User: The target is a tetratricopeptide repeat protein from the Stenotrophomonas maltophilia group, and the binder is a nanobody. What do the sequences look like, and where does the binder sit?
Target sequence: MCRSVVPLFFDACGEDDAHAEADSFATLRQATDKGYIPAIYAVGLCLLTGDRVEQDVMRAAACFERASEAGYPSAMFEFGLALFHGKGVARDVPRAVDLIRASAQGGNEYAREFLLAYSLDVGT
Starting nanobody, the first baseline: QVQLQESGGGLVQAGGSLRLSCAASGNTRFIYRSGWYRQAPGKEREFVAGITRGGTNYADSVKGRFTISRDNAKNTVYLQMNSLKPEDTAVYYCAALSFLDWNEYWGQGTQVTVSS

Predicted structure:
Amino acid sequence: MCRSVVPLFFDACGEDDAHAEADSFATLRQATDKGYIPAIYAVGLCLLTGDRVEQDVMRAAACFERASEAGYPSAMFEFGLALFHGKGVARDVPRAVDLIRASAQGGNEYAREFLLAYSLDVGT
Amino acid sequence: QVQLQESGGGLVQAGGSLRLSCAASGNTRFIYRSGWYRQAPGKEREFVAGITRGGTNYADSVKGRFTISRDNAKNTVYLQMNSLKPEDTAVYYCAALSFLDWNEYWGQGTQVTVSS
Repeated sequence: MCRSVVPLFFDACGEDDAHAEADSFATLRQATDKGYIPAIYAVGLCLLTGDRVEQDVMRAAACFERASEAGYPSAMFEFGLALFHGKGVARDVPRAVDLIRASAQGGNEYAREFLLAYSLDVGT
Repeated sequence: QVQLQESGGGLVQAGGSLRLSCAASGNTRFIYRSGWYRQAPGKEREFVAGITRGGTNYADSVKGRFTISRDNAKNTVYLQMNSLKPEDTAVYYCAALSFLDWNEYWGQGTQVTVSS
């Protein structure tokens, strides 16, 4: 059904959108075509929740994987969750835990809480 | 599993204010994204506001008039709605995403009616 969405055009590095007067999904799509990592993550969120686009968890996971490879902590967490639960991608718990640890080390408090909830060490 | 219950809807005149509440119960510790959506008669459900630990975001149509907030002690998310307009009339739904199961949960909705 409808979903909670927090579409972020840029990561929590302090950058907000420069201009979002046009259709924000079309703008996000153009930015992902140019390889802007925060835009790729934001499109992943839209696909995960069905915000302005038909929900597609497999494509969402692919977006998160791409942004995760660039070191984006929020994307590492979302892709880690996809791998941990086997949603949109084949389940891979060892890889999921590695990504969630990296996300927690990058400052993602939800990733830290996830590790605690599953009795996994946060690492260093 | 998470249960969400909205409250605070009602009838209000244009220019007035309402505060909606979304009380969560169950495995609420693992909620990491929450938000408000609305659906007017004959229209598709639309995003209104969202909240995470990293911040908040709003639909353009409500920006500057609505404020989303969270009280962690009460496991409750609020939507303060100011300067209400007749076009804000809708059923308002809260939603939450849990990282424990990567599932989205919804309330049953609360009616907001803004009269001219």

Expert: The modelled site is a surface of helices and loops on the target. It mixes greasy residues (Phe9, Phe10, Leu48, Phe77, Leu81, Phe114) with charged ones (Glu78, Glu113, Lys87), and the nanobody covers it mainly with its three CDR loops. Both chains are numbered sequentially, not by an antibody scheme. All structures and effects here are computed from interface scores; none is measured by experiment.

User: Start in CDR1 and CDR2. What do Y32F and R53H do together?

Expert: Predicted binding is greatly reduced, so the baseline stays. In the baseline, binder Tyr32 packs against target Phe77, Glu78 and Tyr110 and hydrogen-bonds to Glu78, while Arg53 packs on Tyr110 and forms a salt bridge with Glu113. The variant has no reliable modelled pose, so its new contacts can't be read. Phe32 keeps the ring but has no hydroxyl to replace the Glu78 hydrogen bond, which may contribute; the pair doesn't show which mutation matters more.

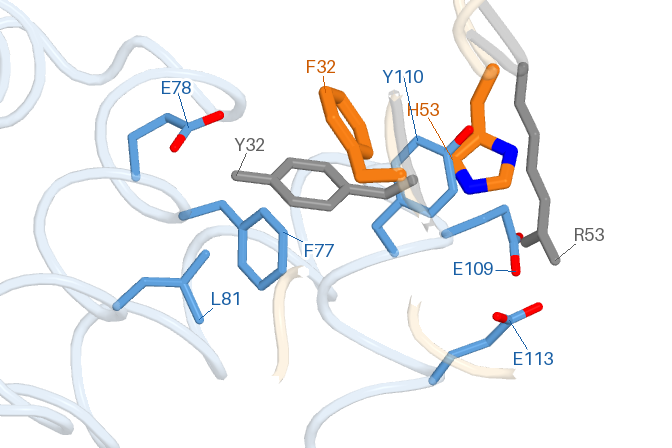
Y32F and R53H laid onto the earlier design's pose, near target residues Phe77, Glu78, Tyr110 and Glu113, with old side chains gray, new ones orange and the target's residues blue. Here and below, any dashes link polar atoms that lie close in one sampled model; the discussion ignores those that don't recur across predictions.

User: What if R53N is combined with two CDR3 mutations, W102L and E104Y?

Expert: That variant ranks about level with the baseline, which is kept. Asn53 loses the salt bridge to Glu113 but still contacts Tyr110. Trp102 sits among Leu48, Val57, Phe64, Leu81, Ala82 and Lys87 and hydrogen-bonds to Glu78; Leu102 keeps only Leu81 and Lys87 from that set and adds His85. Tyr104 just grazes Thr49, and the pose shifts. On contacts alone a drop would seem likelier, so they don't explain the tie.

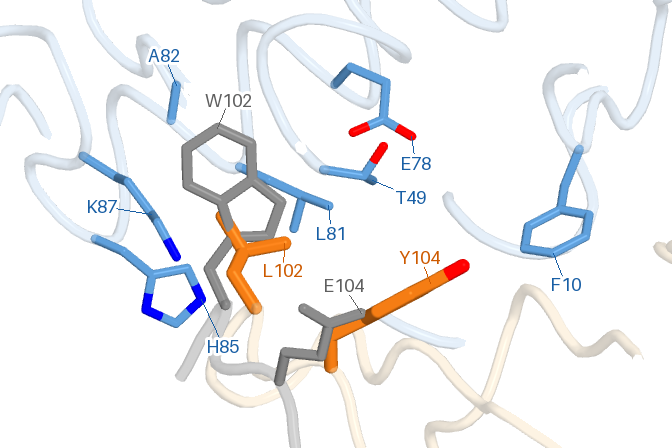
W102L and E104Y, with target residues including Thr49, Glu78, Leu81, His85 and Lys87.

User: And F30D with F99L, in CDR1 and CDR3?

Expert: This one ranks far lower, and the baseline is unchanged. Phe30 rests on target Ala117; Phe99 packs against Phe77, Leu81, Glu113 and Phe114, and its backbone hydrogen-bonds to His85. No trustworthy pose emerges for the variant. A charged Asp is probably a poor replacement beside Ala117, and Leu is smaller than Phe and has no ring, but the two effects aren't separated.

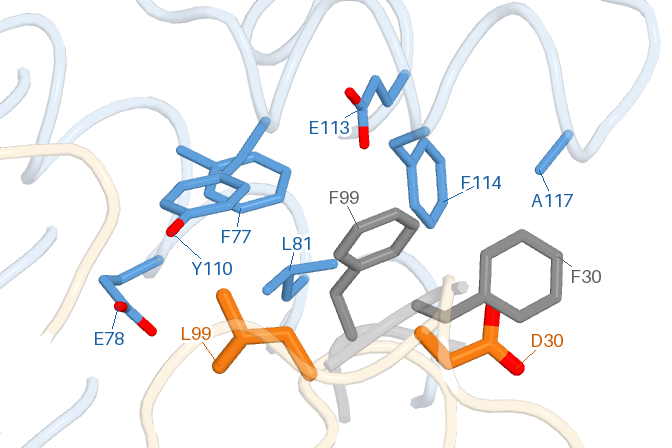
F30D and F99L laid onto the earlier design's pose, near target residues Phe77, Leu81, Glu113, Phe114 and Ala117.

User: Back at position 32, what about Y32I, again with R53H?

Expert: It is predicted to bind much more weakly, and the baseline holds. Ile32 offers neither the ring that packs on Phe77 and Tyr110 nor a polar group for Glu78, a plausible reason for the drop. R53H is present here too, though, and again the model gives no dependable pose to inspect.

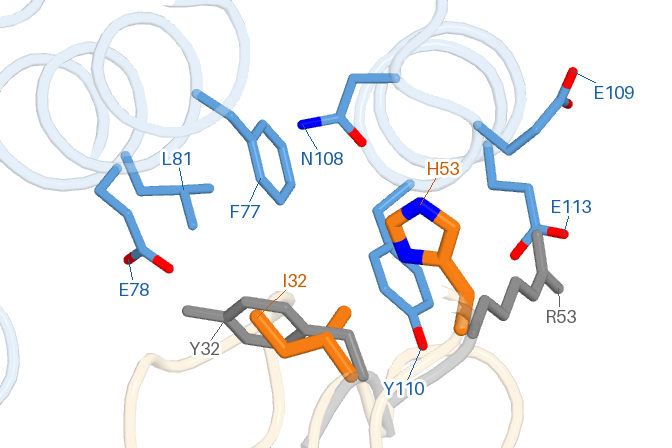
Y32I and R53H laid onto the earlier design's pose, near target residues Phe77, Glu78, Glu109, Tyr110 and Glu113.

User: Does Y32F behave differently alongside S34M and D101K?

Expert: No, predicted binding again falls sharply, so nothing is carried forward. Ser34, in CDR1, makes no steady contact with the target, while the backbone of Asp101 in CDR3 hydrogen-bonds to Lys87. Placing a positive Lys101 near the positive Lys87 could cause repulsion, but with three mutations and no confident arrangement, the cause stays open.

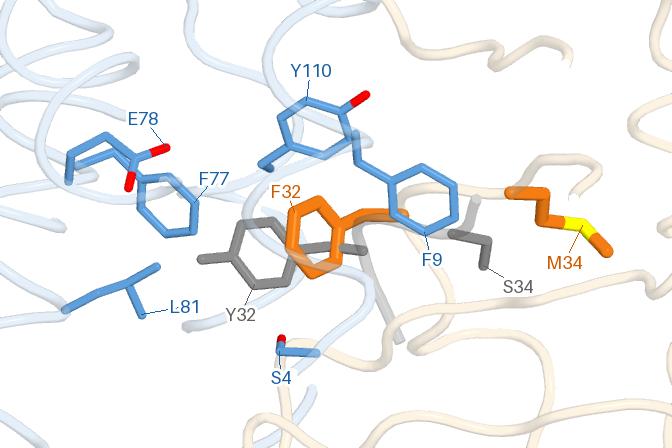
Y32F and S34M, with target residues including Phe9, Phe77, Glu78, Leu81 and Tyr110.

User: What does W102Y do on its own?

Expert: Predicted binding is improved, and W102Y joins the baseline. Tyr102 gives up Trp's packing on Val57 and Phe64 but keeps Leu48, Leu81, Ala82 and Lys87 and adds His85. Its side chain hydrogen-bonds to both the side chain and the backbone of Glu78. The pose shifts, costing Arg53 its salt bridge with Glu113. A smaller ring with a hydroxyl probably suits this partly greasy, partly polar pocket.

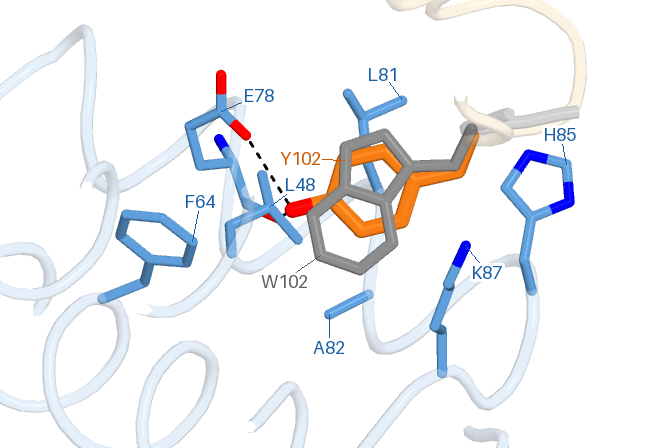
W102Y, with target residues Leu48, Phe64, Glu78, Leu81, Ala82, His85 and Lys87.

User: On that baseline, how about Y32Q with G55I in CDR2?

Expert: The variant ranks far lower, leaving the baseline as it was. Gln32 is polar like Tyr but lacks the ring that packs on Phe77 and Tyr110, which may be part of the problem. Gly55 has no steady target contact to lose. The variant's pose is too uncertain to show what either new side chain does.

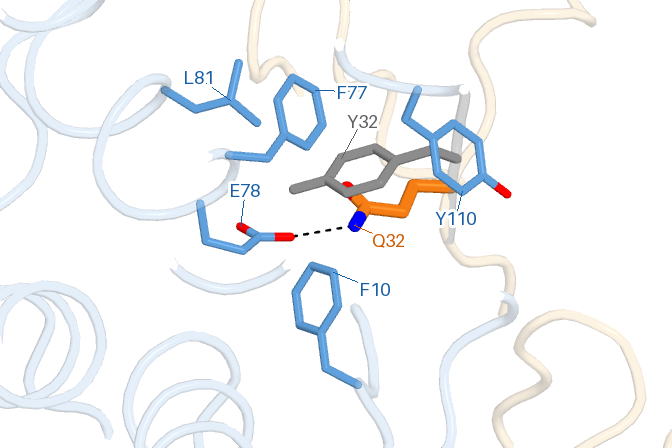
Y32Q, with target residues Phe10, Phe77, Glu78, Leu81 and Tyr110.

User: And R33V in CDR1 with L100Y in CDR3?

Expert: Predicted binding is essentially unchanged, and the baseline stays. Arg33 hydrogen-bonds to Tyr41, packs on Leu45 and forms a salt bridge with Glu78; Val33 has no steady contact at all. Tyr100 keeps Leu100's packing on Tyr118 and its backbone hydrogen bonds to His85 and Tyr118, and also reaches Ala117. That extra packing may offset the loss at position 33, though the pair can't prove it.

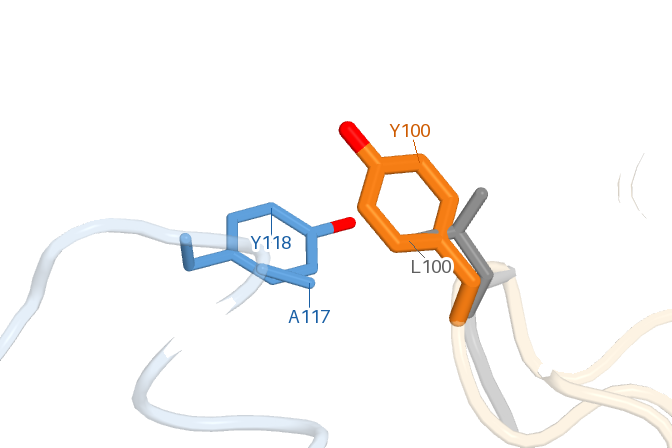
L100Y, with target residues Ala117 and Tyr118.

User: What about a CDR2 set: R53E, G54A and T56Y?

Expert: There is no real change in rank, so the set isn't adopted. Arg53 packs on Glu109 and Tyr110 in this baseline; Glu53 stays on Tyr110 and hydrogen-bonds to Ser74. Position 54 only grazes the target before and after, and position 56 makes no steady contact either way. Keeping the Tyr110 packing may be why so little changes.

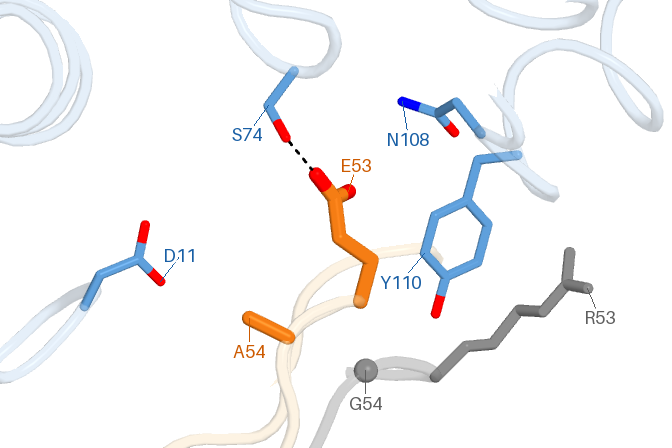
R53E and G54A, with the old binder laid onto the new pose, near target residues Asp11, Ser74, Asn108 and Tyr110.

User: Next, N57E, D101E and Y102F together?

Expert: They are predicted to bind much more weakly, and the baseline survives. Asn57 merely brushes Glu21 and Asp101 brushes His85, whereas Tyr102 is well buried and hydrogen-bonds to Glu78. Phe102 has no hydroxyl for that bond. This may matter, but W102L also lost its Glu78 hydrogen bond without a predicted drop, so the cause is unresolved. No clear pose is available to help.

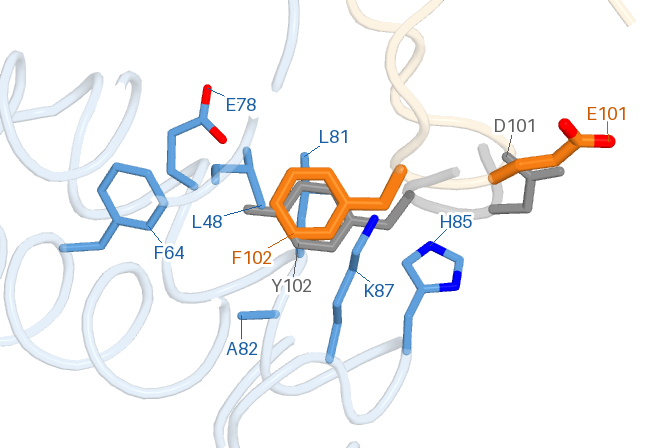
Y102F and D101E, with target residues including Leu48, Glu78, Leu81, His85 and Lys87.

User: What if position 33 takes a large ring: R33W, with T52S?

Expert: Predicted binding is reduced, though less drastically than in the sharpest drops, and the baseline remains. Trp33 gives up Arg33's contacts with Tyr41, Leu45 and Glu78 and packs on Thr49 instead. Position 52 has no steady contact before or after. Since R33V also lost the Glu78 salt bridge without a penalty, Trp's bulk is a likelier culprit than the missing charge.

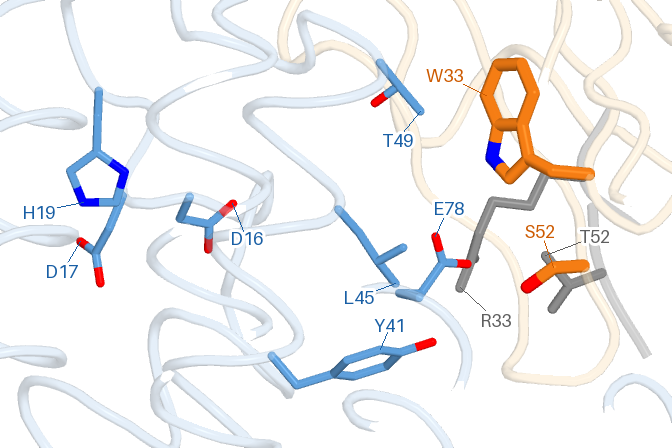
R33W and T52S, with target residues including Tyr41, Leu45, Thr49 and Glu78.

User: And N103D with E104L, side by side in CDR3?

Expert: This variant ranks higher, so both mutations are carried forward. Asn103 only brushes Lys87, while Asp103 forms a salt bridge with it. Glu104 grazes Leu48 and Gln55; Leu104 packs on Thr49. The shifted pose also restores Arg53's salt bridge with Glu113 and Phe99's backbone hydrogen bond to His85. Opposite charge at Lys87 plausibly helps, but the credit can't be divided.

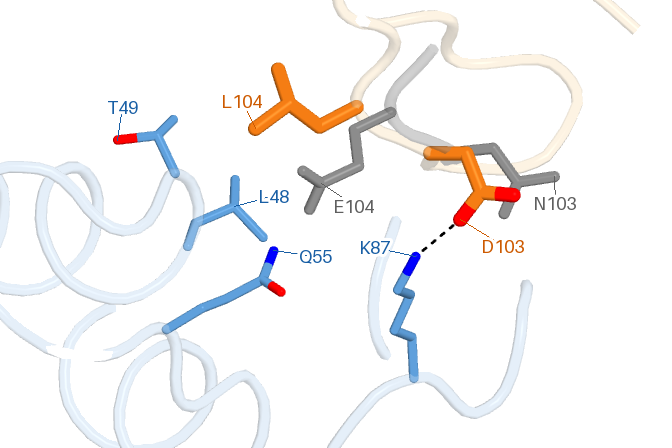
E104L and N103D, with target residues Leu48, Thr49, Gln55 and Lys87.

User: What about R33A, G54R and L97R, one in each CDR?

Expert: The trio is predicted to bind more tightly and becomes part of the baseline. Ala33 swaps Arg33's polar contacts for packing on Phe9 and Phe10. Arg54 gains Glu109 and Tyr110, where Gly54 touched nothing steadily. Arg97 replaces Leu97's faint contact with Leu48 by packing on Phe9 and Phe10 and a salt bridge with Glu78. Tyr32 loses its own hydrogen bond to Glu78. Positive charge near Glu78 and Glu109 is a reasonable explanation, shared among the three.

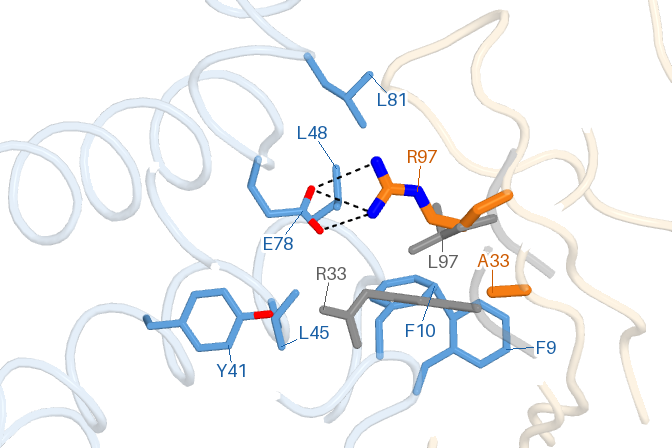
R33A and L97R, with target residues including Phe9, Phe10, Leu48 and Glu78.

User: Now Y32W with R97Y?

Expert: Predicted binding drops steeply, and the baseline stands. Trp32 keeps Phe77 and Tyr110 and even adds Ala12. Tyr97 retains only Phe9, losing Phe10 and the Glu78 salt bridge, and framework contacts from Tyr37, Glu44 and Arg45 disappear as the pose moves. An uncharged Tyr can't replace Arg's salt bridge, a likely but not isolated factor.

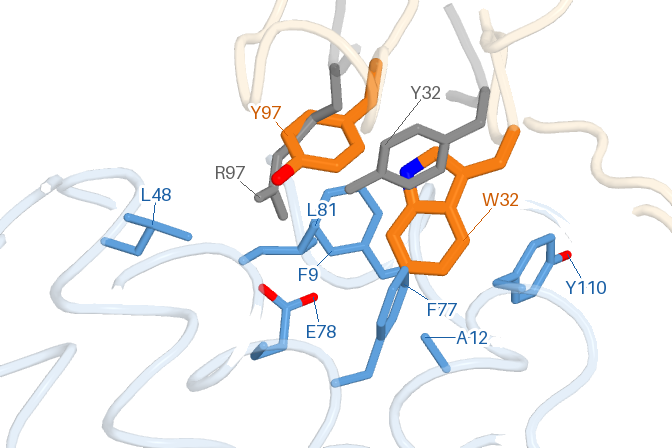
Y32W and R97Y, with target residues including Phe9, Ala12, Phe77, Glu78 and Tyr110.

User: And T28V in CDR1 with L100E in CDR3?

Expert: It ranks higher, and both mutations are kept. Yet the contacts barely differ: position 28 has no steady contact in either design, and position 100 lightly touches His85 and Tyr118 in both. The modelled interface doesn't explain the gain.

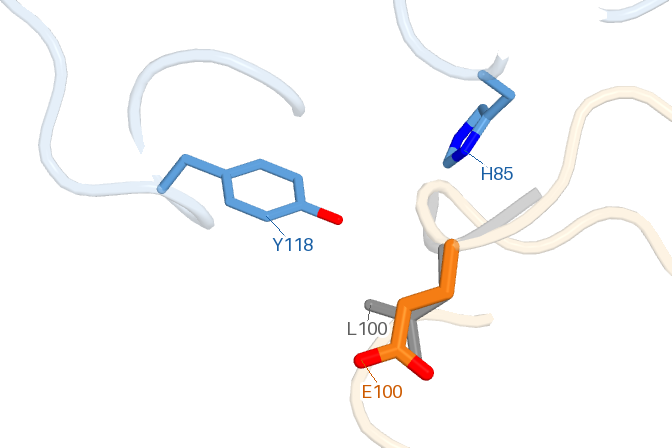
L100E, with target residues His85 and Tyr118.

User: What does F99I do alone?

Expert: Predicted binding is greatly reduced, so Phe99 stays. Phe99 packs on Phe77, Glu113, Phe114 and Ala117, with backbone hydrogen bonds to His85 and Tyr118. Ile99 holds on to Phe114 alone. Ile is smaller and has no aromatic ring, so it probably fills this patch poorly.

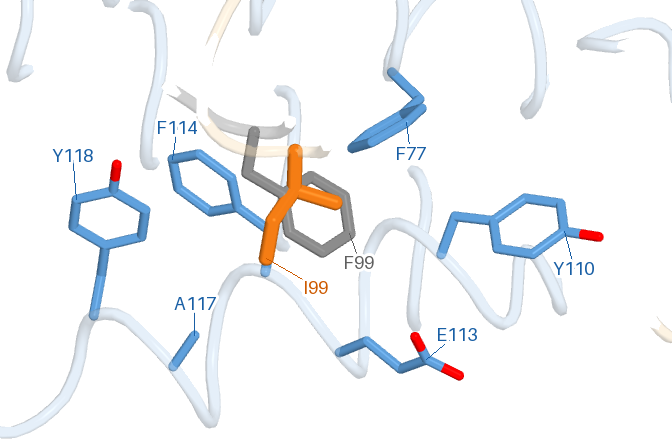
F99I, with target residues Phe77, Tyr110, Glu113, Phe114, Ala117 and Tyr118.

User: Which design is best overall?

Expert: The best is the baseline that took in T28V and L100E, which also carries W102Y, N103D, E104L, R33A, G54R and L97R. It ranks far higher than the starting nanobody, with a confident predicted interface, although real binding remains unknown.
Best design: QVQLQESGGGLVQAGGSLRLSCAASGNVRFIYASGWYRQAPGKEREFVAGITRRGTNYADSVKGRFTISRDNAKNTVYLQMNSLKPEDTAVYYCAARSFEDYDLYWGQGTQVTVSS

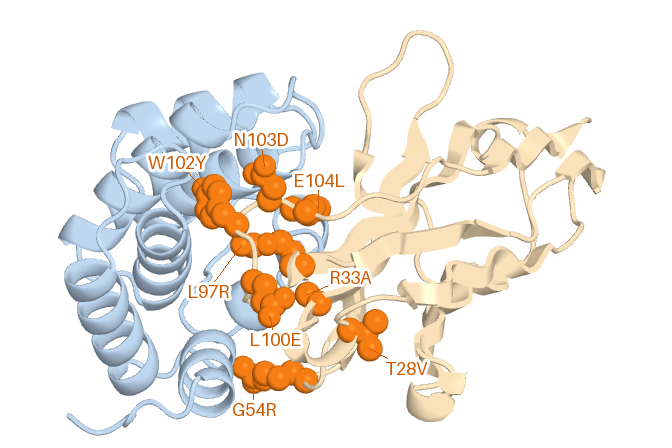
The whole final complex, with the target pale blue, the binder pale orange and the side chains that differ from the start shown as orange spheres.

User: So what does this target want from a binder?

Expert: The predictions favor an aromatic anchor at position 99, against Phe77, Phe114 and Ala117. Phe is the clear choice: Ile alone costs a great deal, and Leu fares badly in a pair. At 102, Tyr suits the pocket around Leu48, Leu81, Ala82 and Lys87 better than Trp.

Tyr is also the safest choice at 32, packing on Phe77 and Tyr110. Phe, Ile, Gln and Trp all accompany large predicted losses, though always with other mutations. The hydrogen bond to Glu78 can't be the whole story, because the best design lacks it.

Charge should complement the target. Arg97 pairs with Glu78, Arg54 with Asp11, and Asp101 with Lys87; support for each comes from combined mutations. Arg53 pairs with Glu113, but Asn and Glu there appear in variants that hold level, so that position seems more forgiving. Leu104 suits the greasy patch of Phe9, Leu48 and Thr49.

What to avoid is shrinking the ring at 99, placing bulky Trp at 33, where Ala sits in the best design, and, more tentatively, putting positive charge beside Lys87. Val28 and Glu100 are worth keeping, but their benefit is unexplained.